Designing an antibody against the XerD core-binding domain

The starting design is an antibody Fv whose heavy chain (HC) and light chain (LC) sit across helices and a connecting loop in the core-binding domain of Caulobacter vibrioides tyrosine recombinase XerD. All structures and binding effects here are model predictions, not experimental findings.

Target: SQGEAWADAFLEMMAVERAAARNTLTAYGKDLEDARGFLSRSGHDLHDADAETIEAYFQDLGARGLSPATAARRRSAVRQFYRFVL

Starting design: VH: QVQLVESGGGVVRPGRSLRLSCAASGFTFSGYIMNWVRQAPGKGLEWVAYISTSGSTKYYRDSVKGRFTISRDDSKNTLYLQMNSLRTEDTAVYYCAREEVERLPGYSWAQYLDVWGLGTTVTVSS VL: DIVMTQSPLSLSVTPGEPASISCRSSQSLQLSNGYNVLDWYLQKPGHSPQLLIYLASNRFSGVPDRFSGSGSGTEYTLKISRVEAEDVGVYYCMQDLEPPYTFGQGTKLEIK

A model of the two together, with the target as the first chain:
Amino acid sequence: SQGEAWADAFLEMMAVERAAARNTLTAYGKDLEDARGFLSRSGHDLHDADAETIEAYFQDLGARGLSPATAARRRSAVRQFYRFVL
Amino acid sequence: QVQLVESGGGVVRPGRSLRLSCAASGFTFSGYIMNWVRQAPGKGLEWVAYISTSGSTKYYRDSVKGRFTISRDDSKNTLYLQMNSLRTEDTAVYYCAREEVERLPGYSWAQYLDVWGLGTTVTVSS
Amino acid sequence: DIVMTQSPLSLSVTPGEPASISCRSSQSLQLSNGYNVLDWYLQKPGHSPQLLIYLASNRFSGVPDRFSGSGSGTEYTLKISRVEAEDVGVYYCMQDLEPPYTFGQGTKLEIK
């Protein structure tokens, strides 16, 4: 899908242009997969979610009982993703 | 045909400098992370440094940090290693190596050194 | 630094017989997604190294199927099911989980 293609492009940039550590790539991949799972429940993916929907995802992270560090990292990964693709 | 050819090796006294070059051909050089790996006479392989495709990330083994600088010139398809303050323990054959990055299922990535150069010999002796 | 320890350091094998080389890491090379970041290289006499196996068990393109890799965590094995004359050289395991990337000491394979 187009959302998957955008995620692939971001992670490829991280892998080769930034030479990110293997654990960082794995964590960001899981973070983006989590976001895609949330977005799919409202019929969206990374490429067609609007700001309101992304904010709803960030609120969902806060509601799920994740550690504050994990929630913060997932928000950061999604923000960095959109900064790259847009 | 994919190829890497190193040059610039030689015999120098301790404290001197050398610049190694690695000429790439047969592939899109700018798309690859590049590495230097060395091998002292009769010894095993020792990783030295790598540089990301953008040049924004460089990493060095501790024993060369501050003395060696890895760089790339994508317009010339060439990787460089500037070696300052050379020591006898830097004596080795120096290889450049291409790091392939392969997409795997589940947003996973394989990274490995799939193409190696022919090597260039650096001898540091009094 | 992650220390990679190979055994044996030297191996003499009769042609057609199997060979097995072990590699141990000072810490786990396993990613959270299950992949083991351990590669095997062969350096034939007078040549530069060549990749054999990546991610512990994946044969690189063109590598004969008599070569296989296995293991996880801190323990890895390279096996050659039937050694041939062209397999002579020094075998290295390598981790590229985190810099500085590190190699084992090498295992010299010779034909008896």
């Amino acid at each position: 899908s187009q959302g998957e293609a955008w995620a692939d492009a971001f992670l490829e940039m991280m892998a080769v242009e930034r030479a990110a550590a293997r654990n960082t790539l794995t964590a960001y991949g899981k973070d983006l997969e989590d976001a895609r799972g949330f977005l799919s429940r409202s019929g969206h993916d990374l490429h067609d979610a609007d700001a309101e929907t992304i904010e709803a995802y960030f609120q969902d992270l806060g509601a799920r009982g994740l550690s504050p560090a994990t929630a913060a990292r997932r928000r950061s990964a999604v923000r960095q993703f959109y900064r790259f693709v847009l | 045909q994919v190829q890497l050819v190193e040059s610039g090796g030689g015999v120098v006294r301790p404290g001197r400098s050398l610049r190694l070059s690695c000429a790439a051909s047969g592939f899109t050089f700018s798309g690859y992370i590049m590495n230097w790996v060395r091998q002292a006479p009769g010894k095993g392989l020792e990783w030295v440094a790598y540089i990301s495709t953008s040049g924004s990330t460089k990493y060095y083994r501790d024993s060369v940090k501050g003395r060696f600088t890895i760089s790339r010139d994508d317009s010339k398809n060439t990787l460089y290693l500037q070696m300052n303050s050379l020591r006898t323990e830097d004596t080795a054959v120096y290889y450049c190596a291409r790091e392939e990055v392969e997409r795997l299922p589940g947003y996973s990535w394989a990274q490995y050194l799939d193409v190696w150069g022919l090597g260039t010999t650096v001898t540091v002796s009094s | 630094d992650i220390v990679m320890t190979q055994s044996p350091l030297s191996l003499s094998v009769t042609p057609g017989e199997p060979a097995s080389i072990s590699c141990r890491s000072s810490q786990s090379l396993q990613l959270s997604n299950g992949y083991n970041v351990l590669d095997w290289y062969l350096q034939k006499p007078g040549h530069s190294p060549q990749l054999l196996i990546y991610l512990a068990s994946n044969r690189f393109s063109g590598v004969p199927d008599r070569f296989s890799g296995s293991g996880s965590g801190t323990e890895y094995t390279l096996k050659i099911s039937r050694v041939e004359a062209e397999d002579v050289g020094v075998y290295y395991c390598m981790q590229d989980l985190e810099p500085p990337y590190t190699f084992g000491q090498g295992t010299k394979l010779e034909i008896k």

Numbering runs sequentially along each chain, without an antibody scheme. CDR-H2 meets target V16 to A19, CDR-H3 reaches from target D8 to R36, and the LC gathers around target R22, T26 and K30. Each mutant is compared with the reference, the best design so far.

HC T53 in CDR-H2 rests on target V16 and hydrogen-bonds to the V16 and E17 backbones. Is HC T53A likely to harm binding? No, it is predicted to help, and it is carried forward. Alanine keeps the packing and backbone bond with V16, while HC I33 and Y50 settle against target R18. These shifts do not clearly explain the gain.

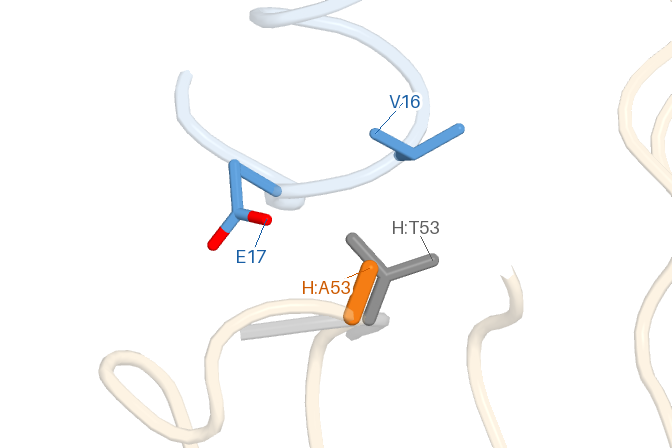
HC T53A beside target V16 and E17, with the old side chain gray, the new one orange and target residues blue. In every panel, a dashed line is a polar contact in that particular model; some don't hold up in repeat predictions, and the text doesn't count them.

HC A53 now lies against target V16. Does HC A53F cost us anything in binding? Yes, the predicted loss is large, and alanine stays. No reliable bound structure emerges. A phenyl ring is probably too bulky where the two backbones meet.

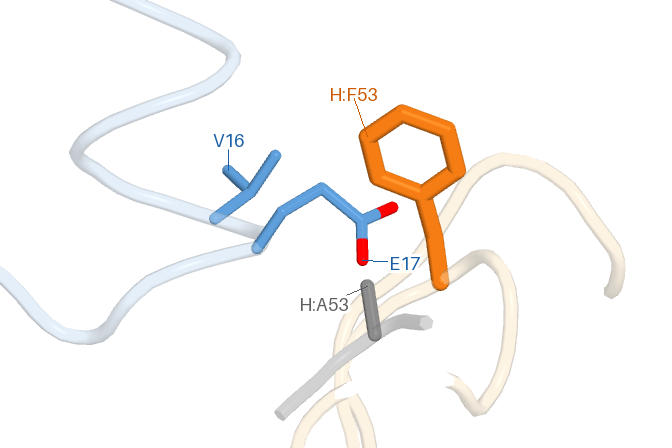
HC A53F beside target V16 and E17.

HC R103 in CDR-H3 forms a salt bridge with target D8. Is the HC R103Y mutant a worse binder than the reference? No, it is expected to bind about as well, and the reference stands. Tyrosine finds no lasting contact, while HC Y107 gains contacts with target T26 and K30. The salt bridge appears dispensable.

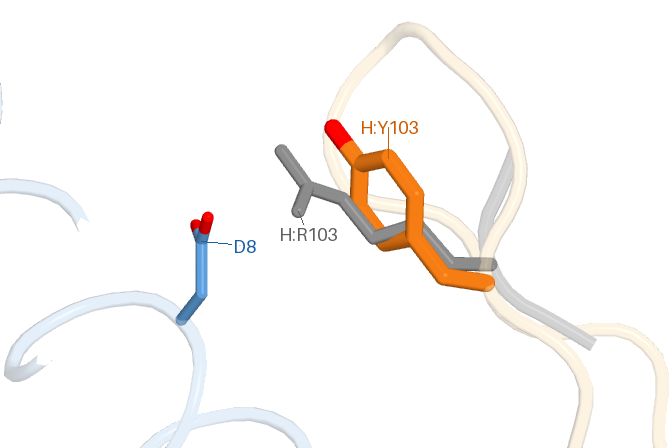
HC R103Y beside target D8.

LC N33 in CDR-L1 leans on target T26. How does LC N33D affect the thermodynamic favourability of binding? It goes up in the model, and this mutant becomes the reference. Aspartate only grazes T26, but HC Y107 and Q111 gain hydrogen bonds to target T26 and R22, respectively. Negative charge may suit a surface bearing R22 and K30.

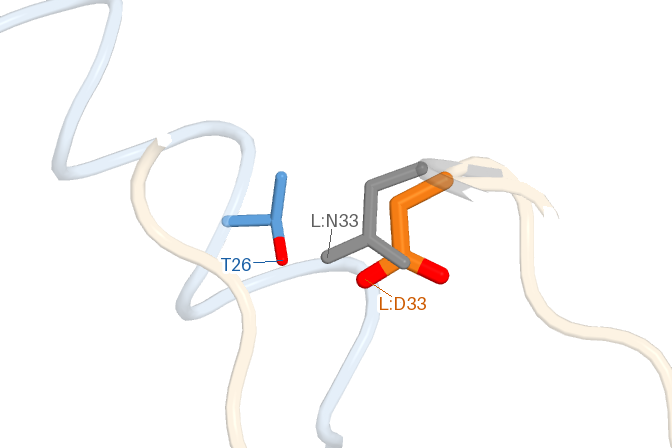
LC N33D beside target T26.

HC A53 still pairs its backbone with that of target V16. Could the reversal HC A53T give a tighter hold? No, the modelled hold stays similar, so alanine remains. Threonine restores its hydrogen bonds to the target V16 and E17 backbones. With LC D33 present, either small residue seems to serve.

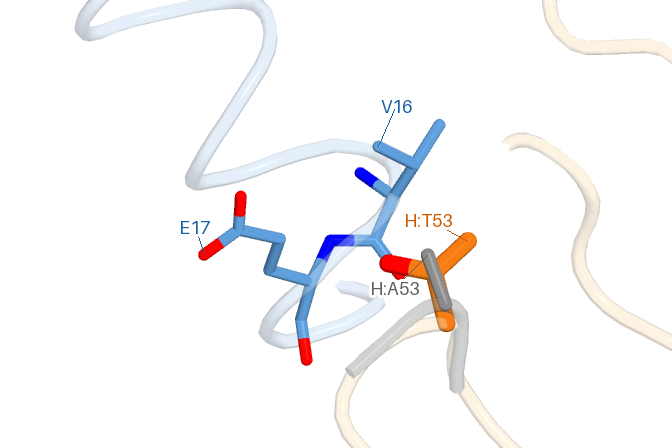
HC A53T beside target V16 and E17.

HC Y107 in CDR-H3 lies along target T26, G29, K30 and E33, hydrogen-bonding to T26 and E33. LC Y101 in CDR-L3 touches and hydrogen-bonds to target R18. True or false: HC Y107D/LC Y101D would boost affinity? False; predicted affinity falls sharply, and both replacements are dropped. The model cannot place this mutant reliably. Lost aromatic packing is a plausible cause, though the two effects cannot be separated here.

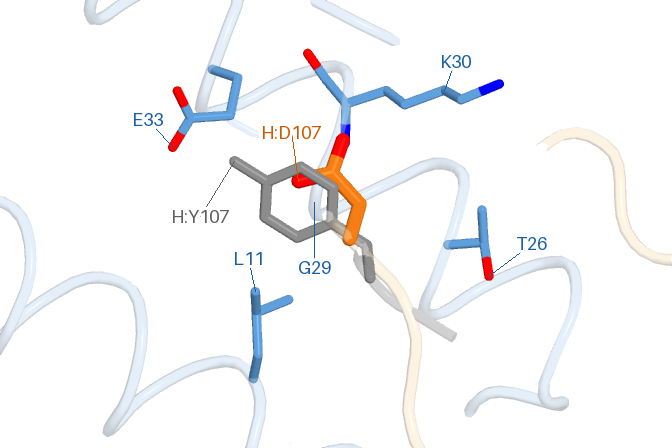
HC Y107D beside target L11, T26, G29, K30 and E33.

LC L55 in CDR-L2 brushes target R22, with which LC D96 in CDR-L3 forms a salt bridge. Is LC L55F/D96R likely to be harmful? Yes, it is predicted to be very harmful, and neither replacement is kept. Phenylalanine presses against R22, and the new arginine bonds to it through its backbone. Exchanging a salt bridge for like charges probably hurts, but phenylalanine may also contribute.

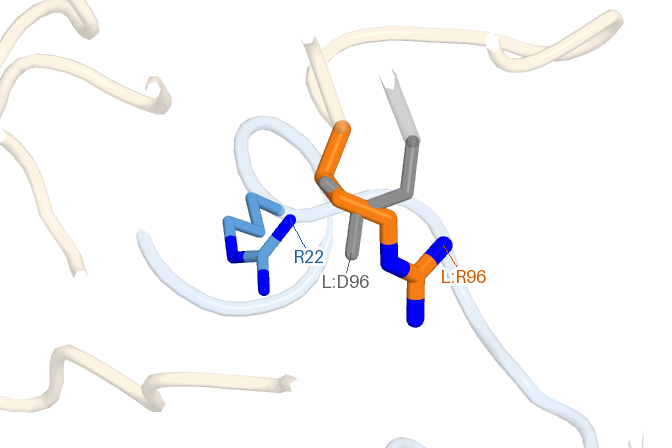
LC D96R beside target R22.

HC W109 in CDR-H3 nestles among target L11, E12, A15 and L25, its backbone bonded to R22. Does HC W109M cost any binding? No, computed binding holds about level, and the reference is unchanged. Methionine retains L11, E12 and the backbone bond, suggesting that a long hydrophobic side chain can stand in for the ring.

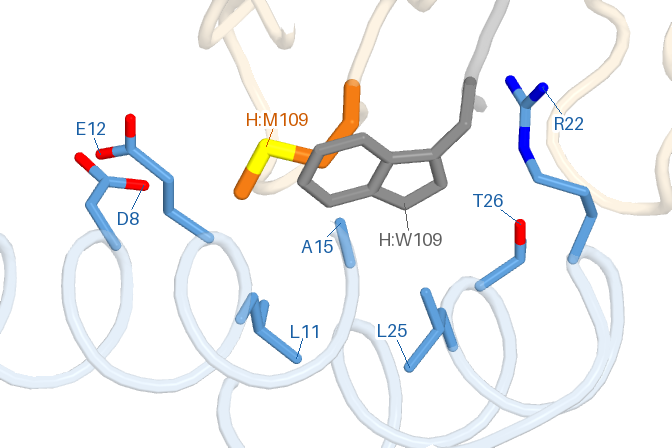
HC W109M among target D8, L11, E12, A15, R22, L25 and T26.

HC S52 in CDR-H2 touches and hydrogen-bonds to target E17. Does HC S52R make a worse binder than the reference? Yes, far worse by prediction, so serine stays. Arginine reaches the target A15 backbone and lies against E17 and A19 without forming a salt bridge, while HC I33 and Y50 leave target R18. Its bulk probably unsettles a closely fitted loop.

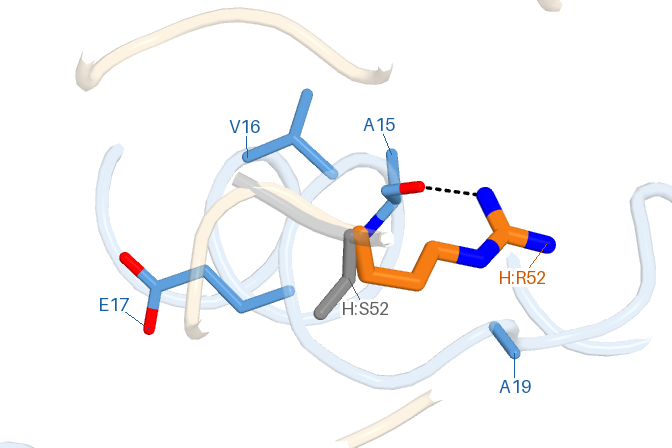
HC S52R beside target A15, V16, E17 and A19.

LC D96 pairs its charge with target R22. What does LC D96Y do to the favourability of binding? It goes down in the model, and aspartate is retained. Tyrosine scarcely reaches R22. Both mutants that remove this salt bridge fare worse, which suggests that the negative charge matters.

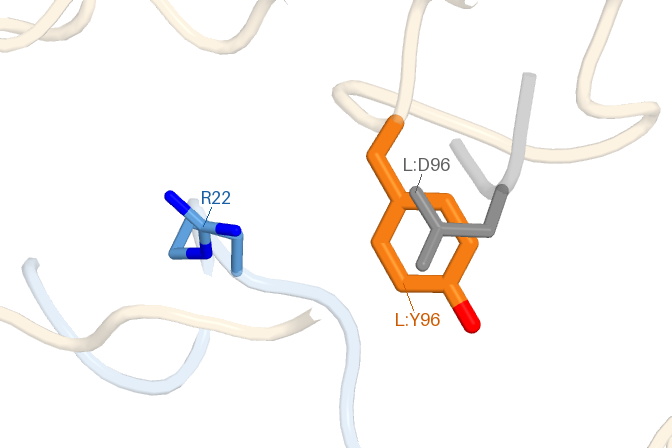
LC D96Y beside target R22.

HC Y107 covers the target helix from T26 to E33. Could HC Y107G tighten the hold? No, a looser hold is predicted, and tyrosine stays. Glycine makes no persistent contact. The ring's broad surface and the hydrogen bond to E33 probably both help, and glycine may also make the loop floppier.

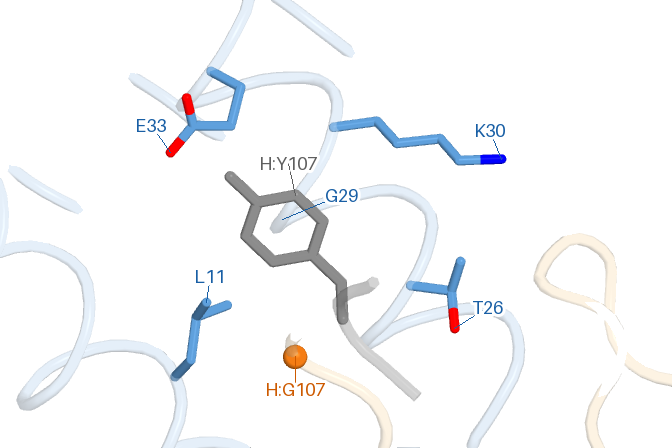
HC Y107G beside target L11, T26, G29, K30 and E33.

HC W109 occupies the largely hydrophobic patch around target L11, A15 and L25. True or false: HC W109N would raise affinity? False; computed affinity drops, and tryptophan remains. Asparagine keeps the backbone bond to target R22 but none of the packing. Since methionine is tolerated, hydrophobic bulk seems to be what counts.

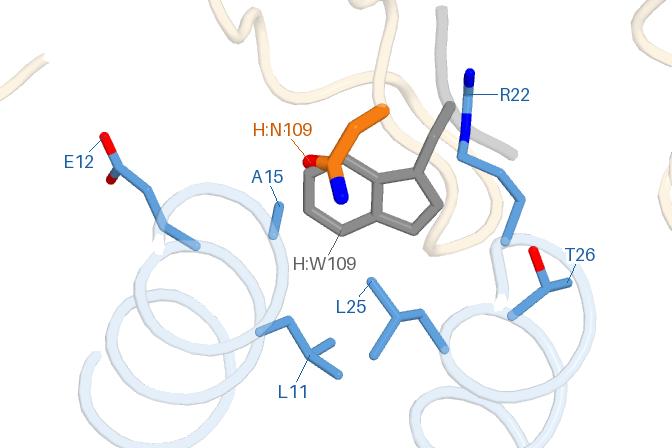
HC W109N among target L11, E12, A15, R22, L25 and T26.

LC S32 in CDR-L1 hydrogen-bonds to target N23 through both backbone and side chain. Is LC S32P likely to damage binding? Yes, the predicted damage is large, and the mutant is set aside. Proline rests on target N23 and T26 and makes a backbone bond to K30, but the bonds to N23 vanish. Its lack of a hydroxyl and a backbone NH, along with its rigidity, may explain the loss.

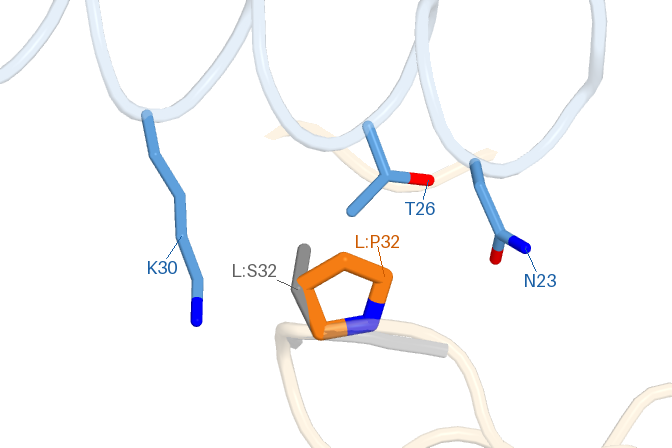
LC S32P beside target N23, T26 and K30, with the old binder laid onto the new pose.

HC T57 in CDR-H2 bonds to the target E17 backbone and touches R18, while LC S32 holds target N23. Does HC T57N/LC S32D cost us any binding? No, predicted binding improves, and both replacements join the reference. Asparagine keeps the E17 bond but gives up R18, and aspartate keeps the N23 bonds while adding packing there. Extra negative charge near the target's basic residues may help, but neither replacement can be credited alone.

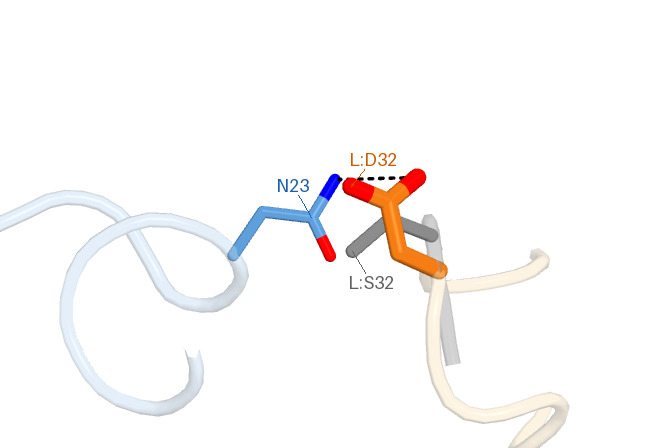
LC S32D beside target N23.

HC I33 in CDR-H1 sits against target V16 and R18. Is the binder worse after HC I33A? No, it is expected to bind about the same, and the reference stands. Alanine only skims V16, but HC Y50 and Y59 gain hydrogen bonds to the target backbone, which may compensate.

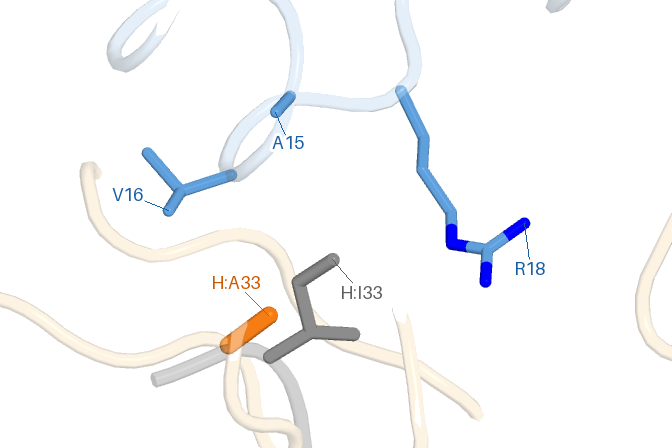
HC I33A beside target A15, V16 and R18.

The best design overall carries HC T53A/T57N and LC S32D/N33D. It is predicted to bind far better than the starting design, with moderate confidence in the modelled interface.

Final design: VH: QVQLVESGGGVVRPGRSLRLSCAASGFTFSGYIMNWVRQAPGKGLEWVAYISASGSNKYYRDSVKGRFTISRDDSKNTLYLQMNSLRTEDTAVYYCAREEVERLPGYSWAQYLDVWGLGTTVTVSS VL: DIVMTQSPLSLSVTPGEPASISCRSSQSLQLDDGYNVLDWYLQKPGHSPQLLIYLASNRFSGVPDRFSGSGSGTEYTLKISRVEAEDVGVYYCMQDLEPPYTFGQGTKLEIK

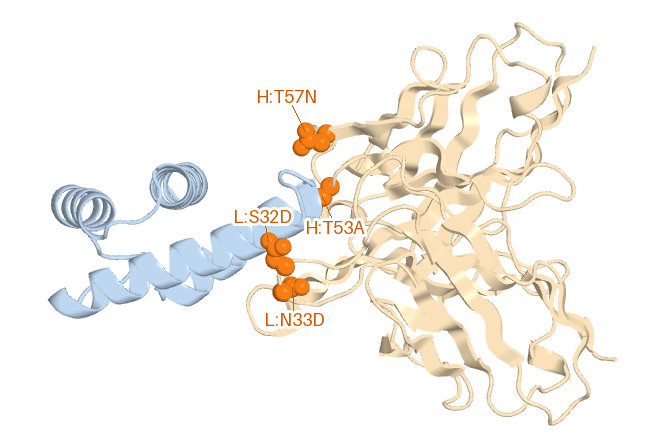
The whole final complex, with the target pale blue, the binder pale orange and side chains that differ from the start as orange spheres.

Against this target, the predictions favour large CDR-H3 side chains on the helices: tyrosine at HC 107, and tryptophan or methionine at HC 109. They favour aspartate at LC 96 opposite target R22, aspartate at LC 33, and a residue at LC 32 that can hydrogen-bond to target N23. Near target V16 and E17, they prefer a compact CDR-H2, with serine at HC 52 and alanine or threonine at HC 53. HC E99 and LC Y101 engage target R18 in the final model, though neither is tested alone, while HC 33 and 103 each tolerate the replacement tried.

The predictions argue against bulk at HC 52 or 53, proline at LC 32, removing the negative charge at LC 96, and stripping the packing surface from HC 107 or 109.